Editing a minibinder against integration host factor subunit beta

The starting design was an 88-residue minibinder modelled against integration host factor subunit beta from Bacteroidales, a subunit of a DNA-bending protein. All structures and binding effects described here were predicted by computation, and none was measured in an experiment.

Target sequence: MTKAELVNEISVRTGISREDTLIVVEGFMSEVKRAMRKGDNIYLRGFGTFLVKTRKEKTGRNITQKSTIIIPEHKIAAFKATKDFIYENGDYMSVEGKK

Starting design: SSEELIRMYLRAAEIFMFFMAGGEMDDENAETETKVLHADENSVTVRLRINDYAYIFKAAPDEDDPNSFLAVLLYEGPAEEAAAAANQ

Computed backbone of the complex, before any changes:
Amino acid sequence: MTKAELVNEISVRTGISREDTLIVVEGFMSEVKRAMRKGDNIYLRGFGTFLVKTRKEKTGRNITQKSTIIIPEHKIAAFKATKDFIYENGDYMSVEGKK
Amino acid sequence: SSEELIRMYLRAAEIFMFFMAGGEMDDENAETETKVLHADENSVTVRLRINDYAYIFKAAPDEDDPNSFLAVLLYEGPAEEAAAAANQ
Repeated sequence: MTKAELVNEISVRTGISREDTLIVVEGFMSEVKRAMRKGDNIYLRGFGTFLVKTRKEKTGRNITQKSTIIIPEHKIAAFKATKDFIYENGDYMSVEGKK
Repeated sequence: SSEELIRMYLRAAEIFMFFMAGGEMDDENAETETKVLHADENSVTVRLRINDYAYIFKAAPDEDDPNSFLAVLLYEGPAEEAAAAANQ
């Protein structure tokens, strides 16, 4: 499913125009990204968490090869989902199950 | 099973991929390619390339929460520089 298809489905279900639905959907995605750039987490109960983690300096030492590659400490965008959420929605045995 | 874990890692990565880049993937004039770079019971790494731009996502168990999967954005930028990021 593409973003355009998702917007169309939302528009049909809500009765909101496709143009206005697109503005709101894009606005939501932009605001989540903006918040993550500021280091804020976005908790969406029943869906998942968009967050920023600090990835510490990665050891550049390969014990086997003794090569040195240093990846400095930096922030990384992430999405966290519980195993129960992923299992429930990925295993279609729970079709139309809980919400 | 390893196959079940891989599917779940891939699903977590695909959700994040859709969120981060879904609008850019809708461009009918863009050359879009999705490729699984690595997949085993420990992690999945996926590259999304849109023309000369690329995203790399990695999904694995969350080290800080064994009940969660974590999808991370390892790289976003010029596609020609993406190969180094895939090894992170």

The binder sat on the target in two main ways. Its first helix laid Ile15, Phe16 and Phe19 against a hydrophobic surface that included target Val32, Phe50 and Phe79. Its fourth strand ran alongside a target strand, making backbone hydrogen bonds to target Ala77, Phe79 and Ala81. Nearby, an acidic binder loop formed salt bridges with target Lys53 and Lys80. Each new design was made from the best one so far, called the reference, and compared with it. The starting design was the first reference.

The first design carried F16V, in the binder's first helix, where Phe16 had rested against target Phe50, Ala77, Ala78 and Phe79. It ranked far lower than the reference, and the edit was dropped. The binder could no longer be placed reliably, so there were no new contacts to read. Valine was probably too short to fill the space that the ring had occupied.

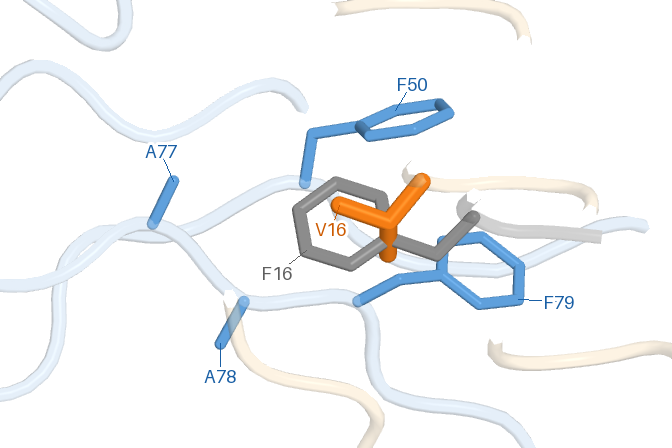
The F16V edit beside target Phe50, Ala77, Ala78 and Phe79, with the old side chain in gray, the new one in orange and target residues in blue. Only one of the repeated predictions is pictured each time, with dashes for its possible hydrogen bonds; a bond that most other predictions lack is treated as absent in the text.

In the fourth strand, L73S changed a leucine that touched target Ala77 and shared a backbone hydrogen bond with it. This design came out behind in the prediction, and leucine stayed. Serine kept the hydrogen bond but lost the packing, and binder Met20 also lost its packing against target Lys33. A nonpolar side chain here seemed to add something beyond strand pairing.

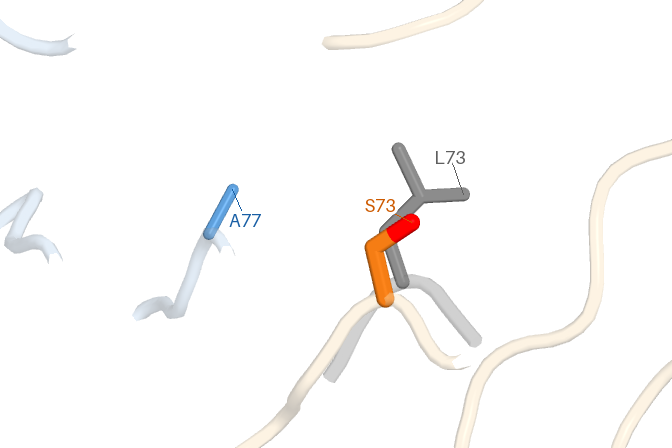
The L73S edit with target Ala77.

D26V replaced a first-helix aspartate that lay against target Lys3 and hydrogen bonded to the backbone of target Lys3 and Ala4. The ranking was essentially unchanged, so the reference stood. Valine only grazed Lys3, while binder Ile15 gained contact with target Phe47. That gain may have offset the missing hydrogen bonds.

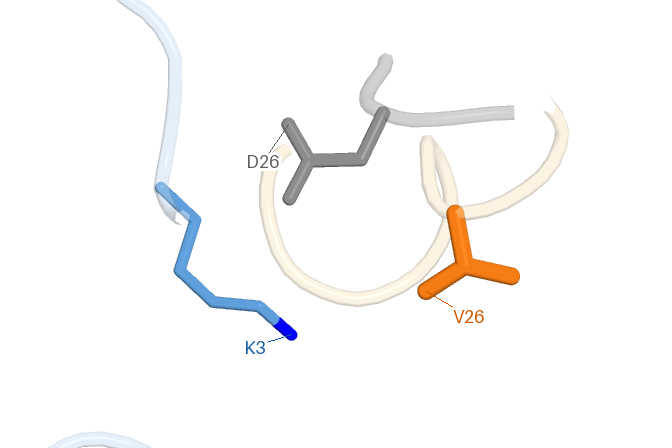
The D26V edit near target Lys3, with the old binder superimposed on the new pose.

F69Y added a hydroxyl to a fourth-strand residue that paired with the backbone of target Ala81 and leaned on target Lys83 and Ile86. The edit was computed to be favorable, and this design became the reference. Tyrosine kept the same contacts, and binder Gln88 gained a backbone hydrogen bond with target Lys58. The hydroxyl might suit a partly exposed site beside a lysine, but the local contacts did not explain the gain.

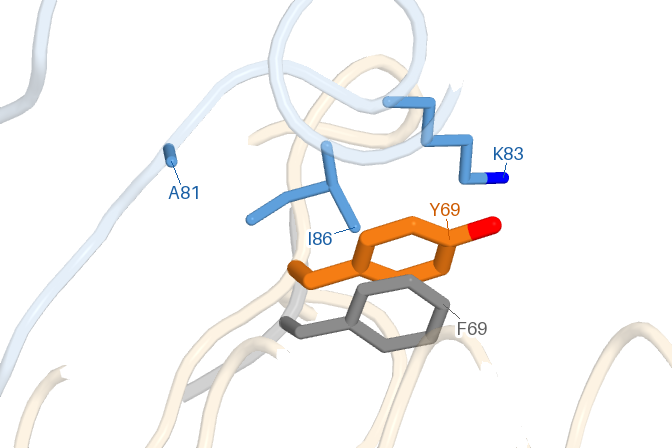
The F69Y edit with target Ala81, Lys83 and Ile86.

Back in the first helix, I15E put glutamate in place of an isoleucine nestled against target Phe47 and Phe79. The design fell far behind in the prediction and was discarded. No dependable arrangement of the complex emerged. The likely cause was the cost of taking a charged group out of water and setting it between aromatic rings.

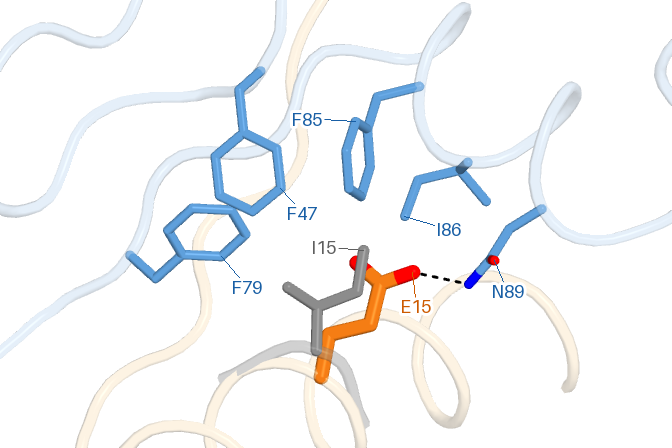
The I15E edit among target Phe47, Phe79, Phe85, Ile86 and Asn89.

Y69E exchanged the new tyrosine, with its backbone bond to target Ala81 and its contacts with Lys83 and Ile86, for glutamate. The modelled interface deteriorated, and Tyr69 was retained. Glutamate made only glancing contacts and lost the bond to Ala81, and among other shifts binder Pro66 lost its hydrogen bond to target Lys83. Even beside a lysine, a broad ring apparently served better than a negative charge.

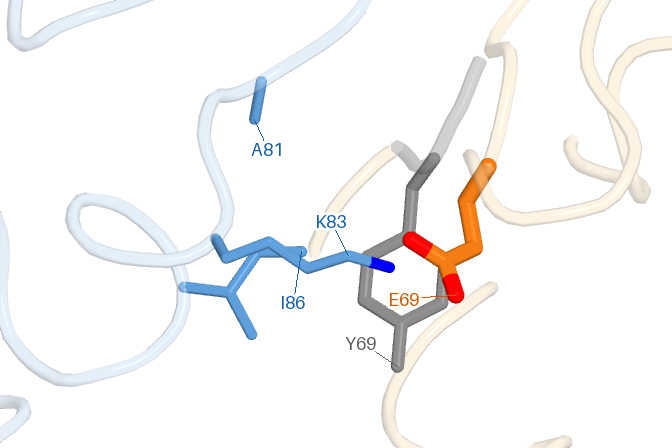
The Y69E edit with target Ala81, Lys83 and Ile86.

In the acidic loop, D65E lengthened a side chain that touched target Lys80 and formed a salt bridge with it. The design ranked lower and was set aside. Glutamate preserved both interactions, but binder Met8, Asp62 and Gln88 lost their respective contacts with target Ile86, Lys53 and Lys58. Accommodating the extra methylene may have nudged the binder, even though the charge was the same.

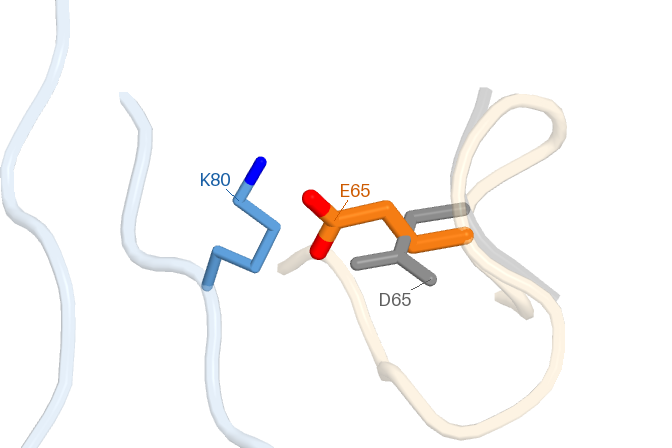
The D65E edit with target Lys80.

The next design combined F19L with Y69F. In the first helix, Phe19 had touched target Phe28, Met29, Val32 and Phe50, while Tyr69 had engaged target Ala81, Lys83 and Ile86. The pair came out about level with the reference and was not adopted. Leu19 no longer reached Phe28, and Phe69 kept the tyrosine's contacts. Binder Phe16 gained target Met36, and binder Asp62 lost its salt bridge to target Lys53. Since Y69F undid an earlier gain, the leucine may have made up the difference.

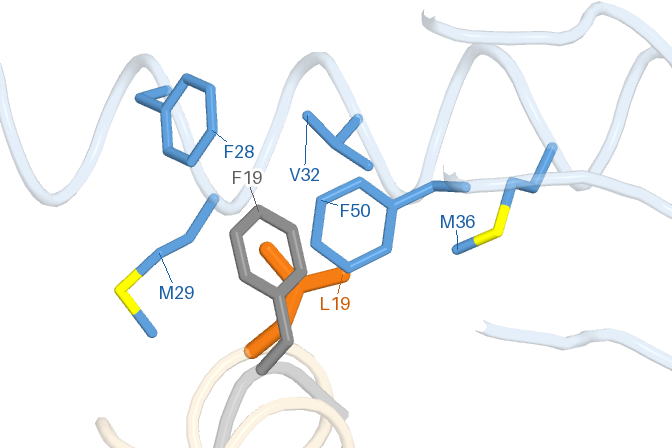
The F19L edit among target Phe28, Met29, Val32, Met36 and Phe50.

A12V enlarged a first-helix alanine that only just reached target Phe79 and Ile86. The modelled interface improved, and Val12 joined Tyr69 in the reference. Valine settled against both target residues, probably filling a small hydrophobic gap. This seemed to outweigh the loss of packing by binder Asp65 and Ser68 against target Lys80, and of the bond from binder Gln88 to target Lys58.

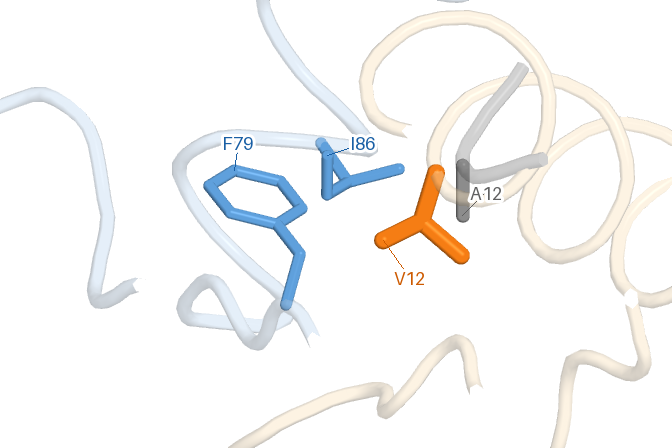
The A12V edit with target Phe79 and Ile86.

Further along that helix, G23S gave a side chain to a glycine in faint contact with target Lys3. The prediction hardly moved, and glycine was kept. Serine made a hydrogen bond to Lys3, while binder Gln88 lost one to target Arg55. A surface hydrogen bond competes with water, which may be why the new one brought no net benefit.

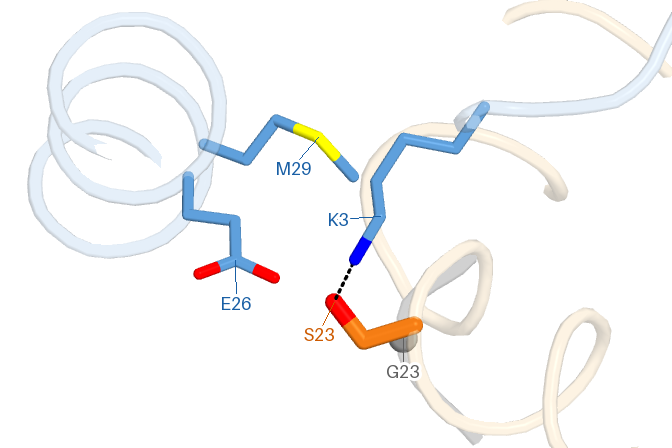
The G23S edit near target Lys3, Glu26 and Met29.

A71D altered the fourth strand where alanine paired with the backbone of target Phe79. The edit was computed to be strongly unfavorable and was rejected. Aspartate kept the backbone bond and pressed against Phe79, while binder Val12 lost contact with that residue. Binder Arg11 also lost target Ile86, and binder Asp62 its bridge to target Lys53. The carboxylate had probably intruded into the hydrophobic center of the interface.

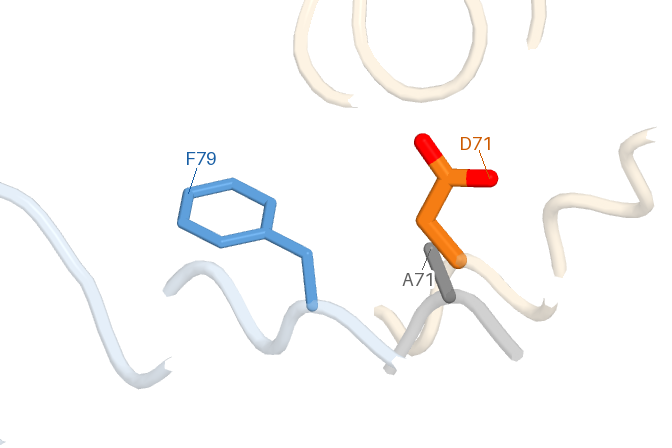
The A71D edit with target Phe79.

E80K reversed a charge in the binder's second helix, at a position with no lasting contact with the target. The design ranked about the same, leaving the reference in place. Lysine found no partner either, although binder Gln88 lost a hydrogen bond to target Arg55. The site was presumably too remote for its charge to matter much.

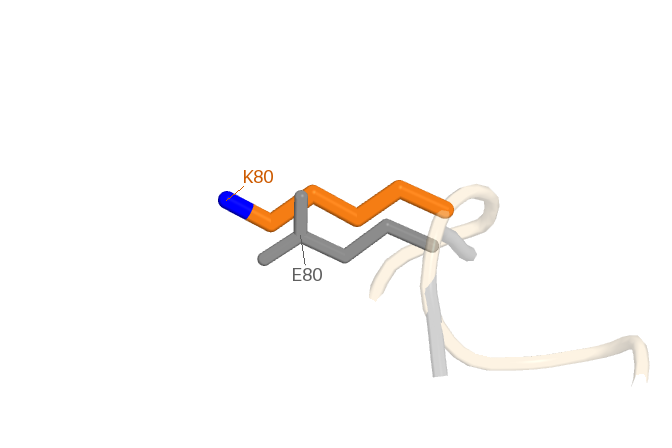
The E80K edit, with no target residue near enough to be drawn.

F18S removed a first-helix ring that lay against Thr2, Lys3 and Leu6 at the target's amino terminus. This design came out behind in the prediction, so Phe18 remained. Serine made no persistent contact with the target. Elsewhere, binder Ser68 regained target Lys80 and binder Gln88 lost a hydrogen bond to target Arg55. The small polar side chain most likely left the terminal patch uncovered.

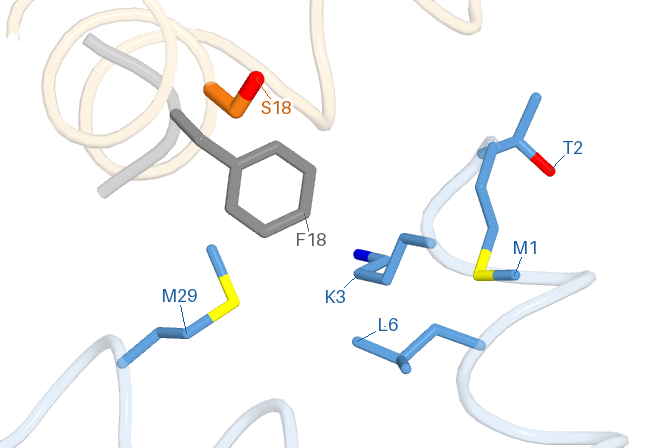
The F18S edit near target Met1, Thr2, Lys3, Leu6 and Met29.

Another design paired E4Y with F19L, both in the first helix. Glu4 had no regular partner on the target, whereas Phe19 met target Phe28, Met29, Val32 and Phe50. The design ranked higher, and both edits entered the reference. Tyr4 reached target Tyr87 and Lys99, and Leu19 kept all the old contacts except Phe28. Binder Phe16 again gained target Met36, and binder Ser68 touched target Lys80, while binder Met8 lost Tyr87 and binder Asp62 lost its bridge to Lys80. Tyrosine may have extended the interface and leucine may have let Phe16 settle in, but neither was tested alone against this reference, so the credit belonged to the pair.

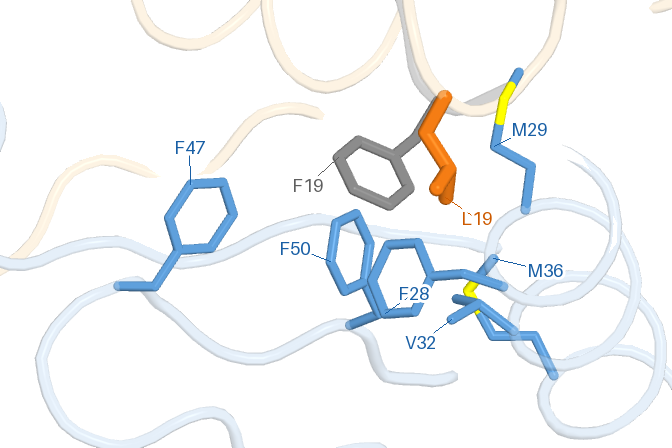
The F19L edit among target Phe28, Met29, Val32, Met36, Phe47 and Phe50.

F18L swapped the ring covering target Thr2, Lys3 and Leu6 for leucine. The edit was computed to be roughly neutral and was not carried forward. Leucine held Thr2 and Lys3 but not Leu6, while binder Leu19 reached target Phe28 and binder Asp62 recovered its bridge to target Lys80. Set beside the serine result, this suggested that nonpolar bulk mattered more here than aromaticity.

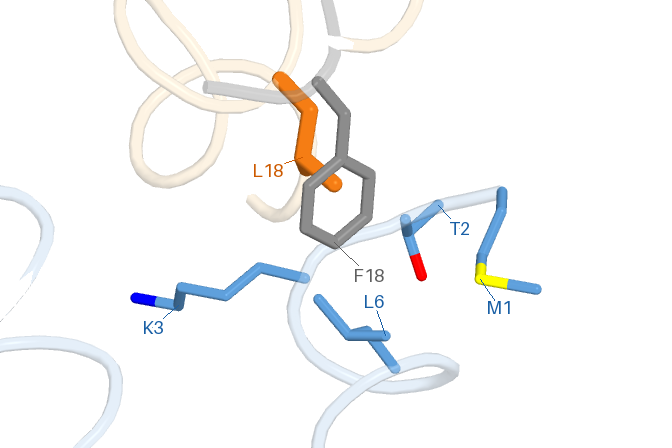
The F18L edit with target Met1, Thr2, Lys3 and Leu6.

R11Y replaced a first-helix arginine that lay along target Ile86 and Asn89. The modelled interface deteriorated, and arginine stayed. Tyrosine kept both contacts and added target Gly90, and binder Arg7 gained a salt bridge with target Asp91. These contacts did not account for the result, a reminder that touching more of the target need not improve a design.

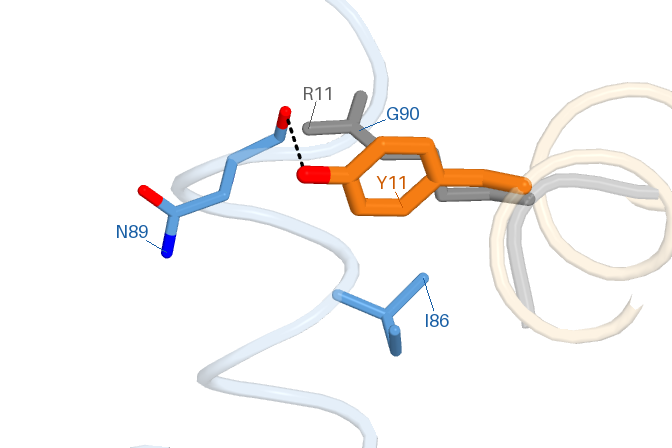
The R11Y edit with target Ile86, Asn89 and Gly90.

D26L revisited the aspartate that touched target Lys3 and bonded to the backbone of target Lys3 and Ala4. The design ranked lower and was not kept. Leucine lay against Lys3 without those hydrogen bonds, and binder Phe16 lost target Met36, although binder Arg11 gained interactions with target Ile86 and Gly90. Valine had given up the same bonds at no clear cost, so their loss was unlikely to be the whole reason. Leucine's larger size or the changed reference may have contributed.

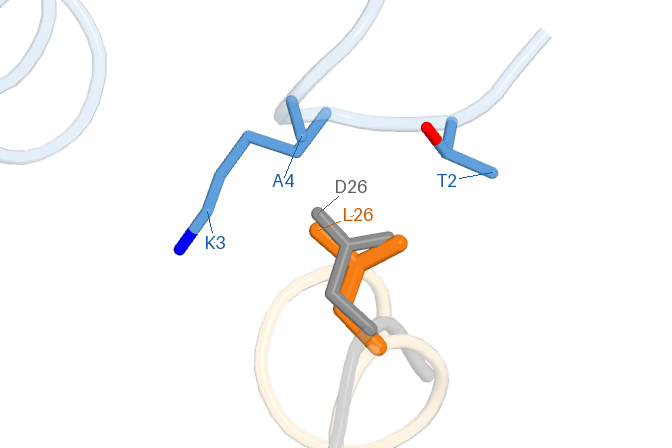
The D26L edit with target Thr2, Lys3 and Ala4.

F18Q put glutamine where the binder's phenylalanine met target Thr2, Lys3 and Leu6. The edit was computed to be unfavorable, and the reference stood. Glutamine merely brushed target Met1 and Met29. Binder Ile15 lost target Phe47, while binder Arg7 and Arg11 picked up target Glu88. As with serine, a polar side chain appeared ill suited to this patch, even at greater length.

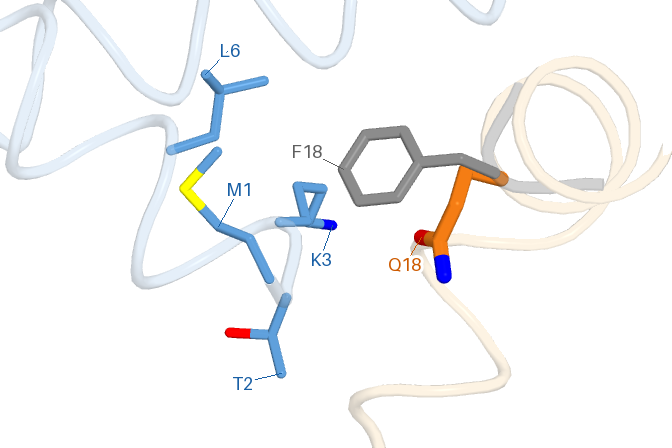
The F18Q edit with target Met1, Thr2, Lys3 and Leu6.

The best design overall carried E4Y, A12V, F19L and F69Y. It ranked far higher than the starting design, and its interface was predicted with confidence.

Final design: SSEYLIRMYLRVAEIFMFLMAGGEMDDENAETETKVLHADENSVTVRLRINDYAYIFKAAPDEDDPNSYLAVLLYEGPAEEAAAAANQ

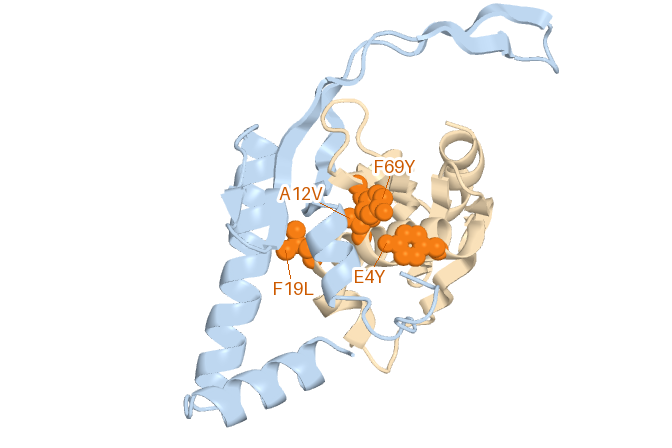
The whole final complex, with the target in pale blue, the binder in pale orange and the side chains that differ from the start as orange spheres.

Against this target, the predictions favored a closely fitted hydrophobic helix face beside a paired strand. Binder Val12, Ile15 and Phe16 carried the center, around target Phe79, with valine preferred to alanine at position 12 and a large ring preferred to valine at 16. Position 18 wanted a bulky nonpolar residue, either phenylalanine or leucine. Leucine at 19 was favored together with tyrosine at 4, which reached target Tyr87 and Lys99. Along the strand, binder positions 69, 71 and 73 supplied the backbone hydrogen bonds and did best with tyrosine, alanine and leucine, respectively, among the residues tried. At the edges, the predictions supported keeping binder Arg11 and Asp65, and neither replacement improved on Asp26.

The predictions went most strongly against shrinking binder Phe16 or placing a negative charge at 15 or 71, beside target Phe79. They also disfavored glutamate at 69 and polar replacements at 18 or 73, while a new hydrogen bond at 23 and a remote charge reversal at 80 made little difference.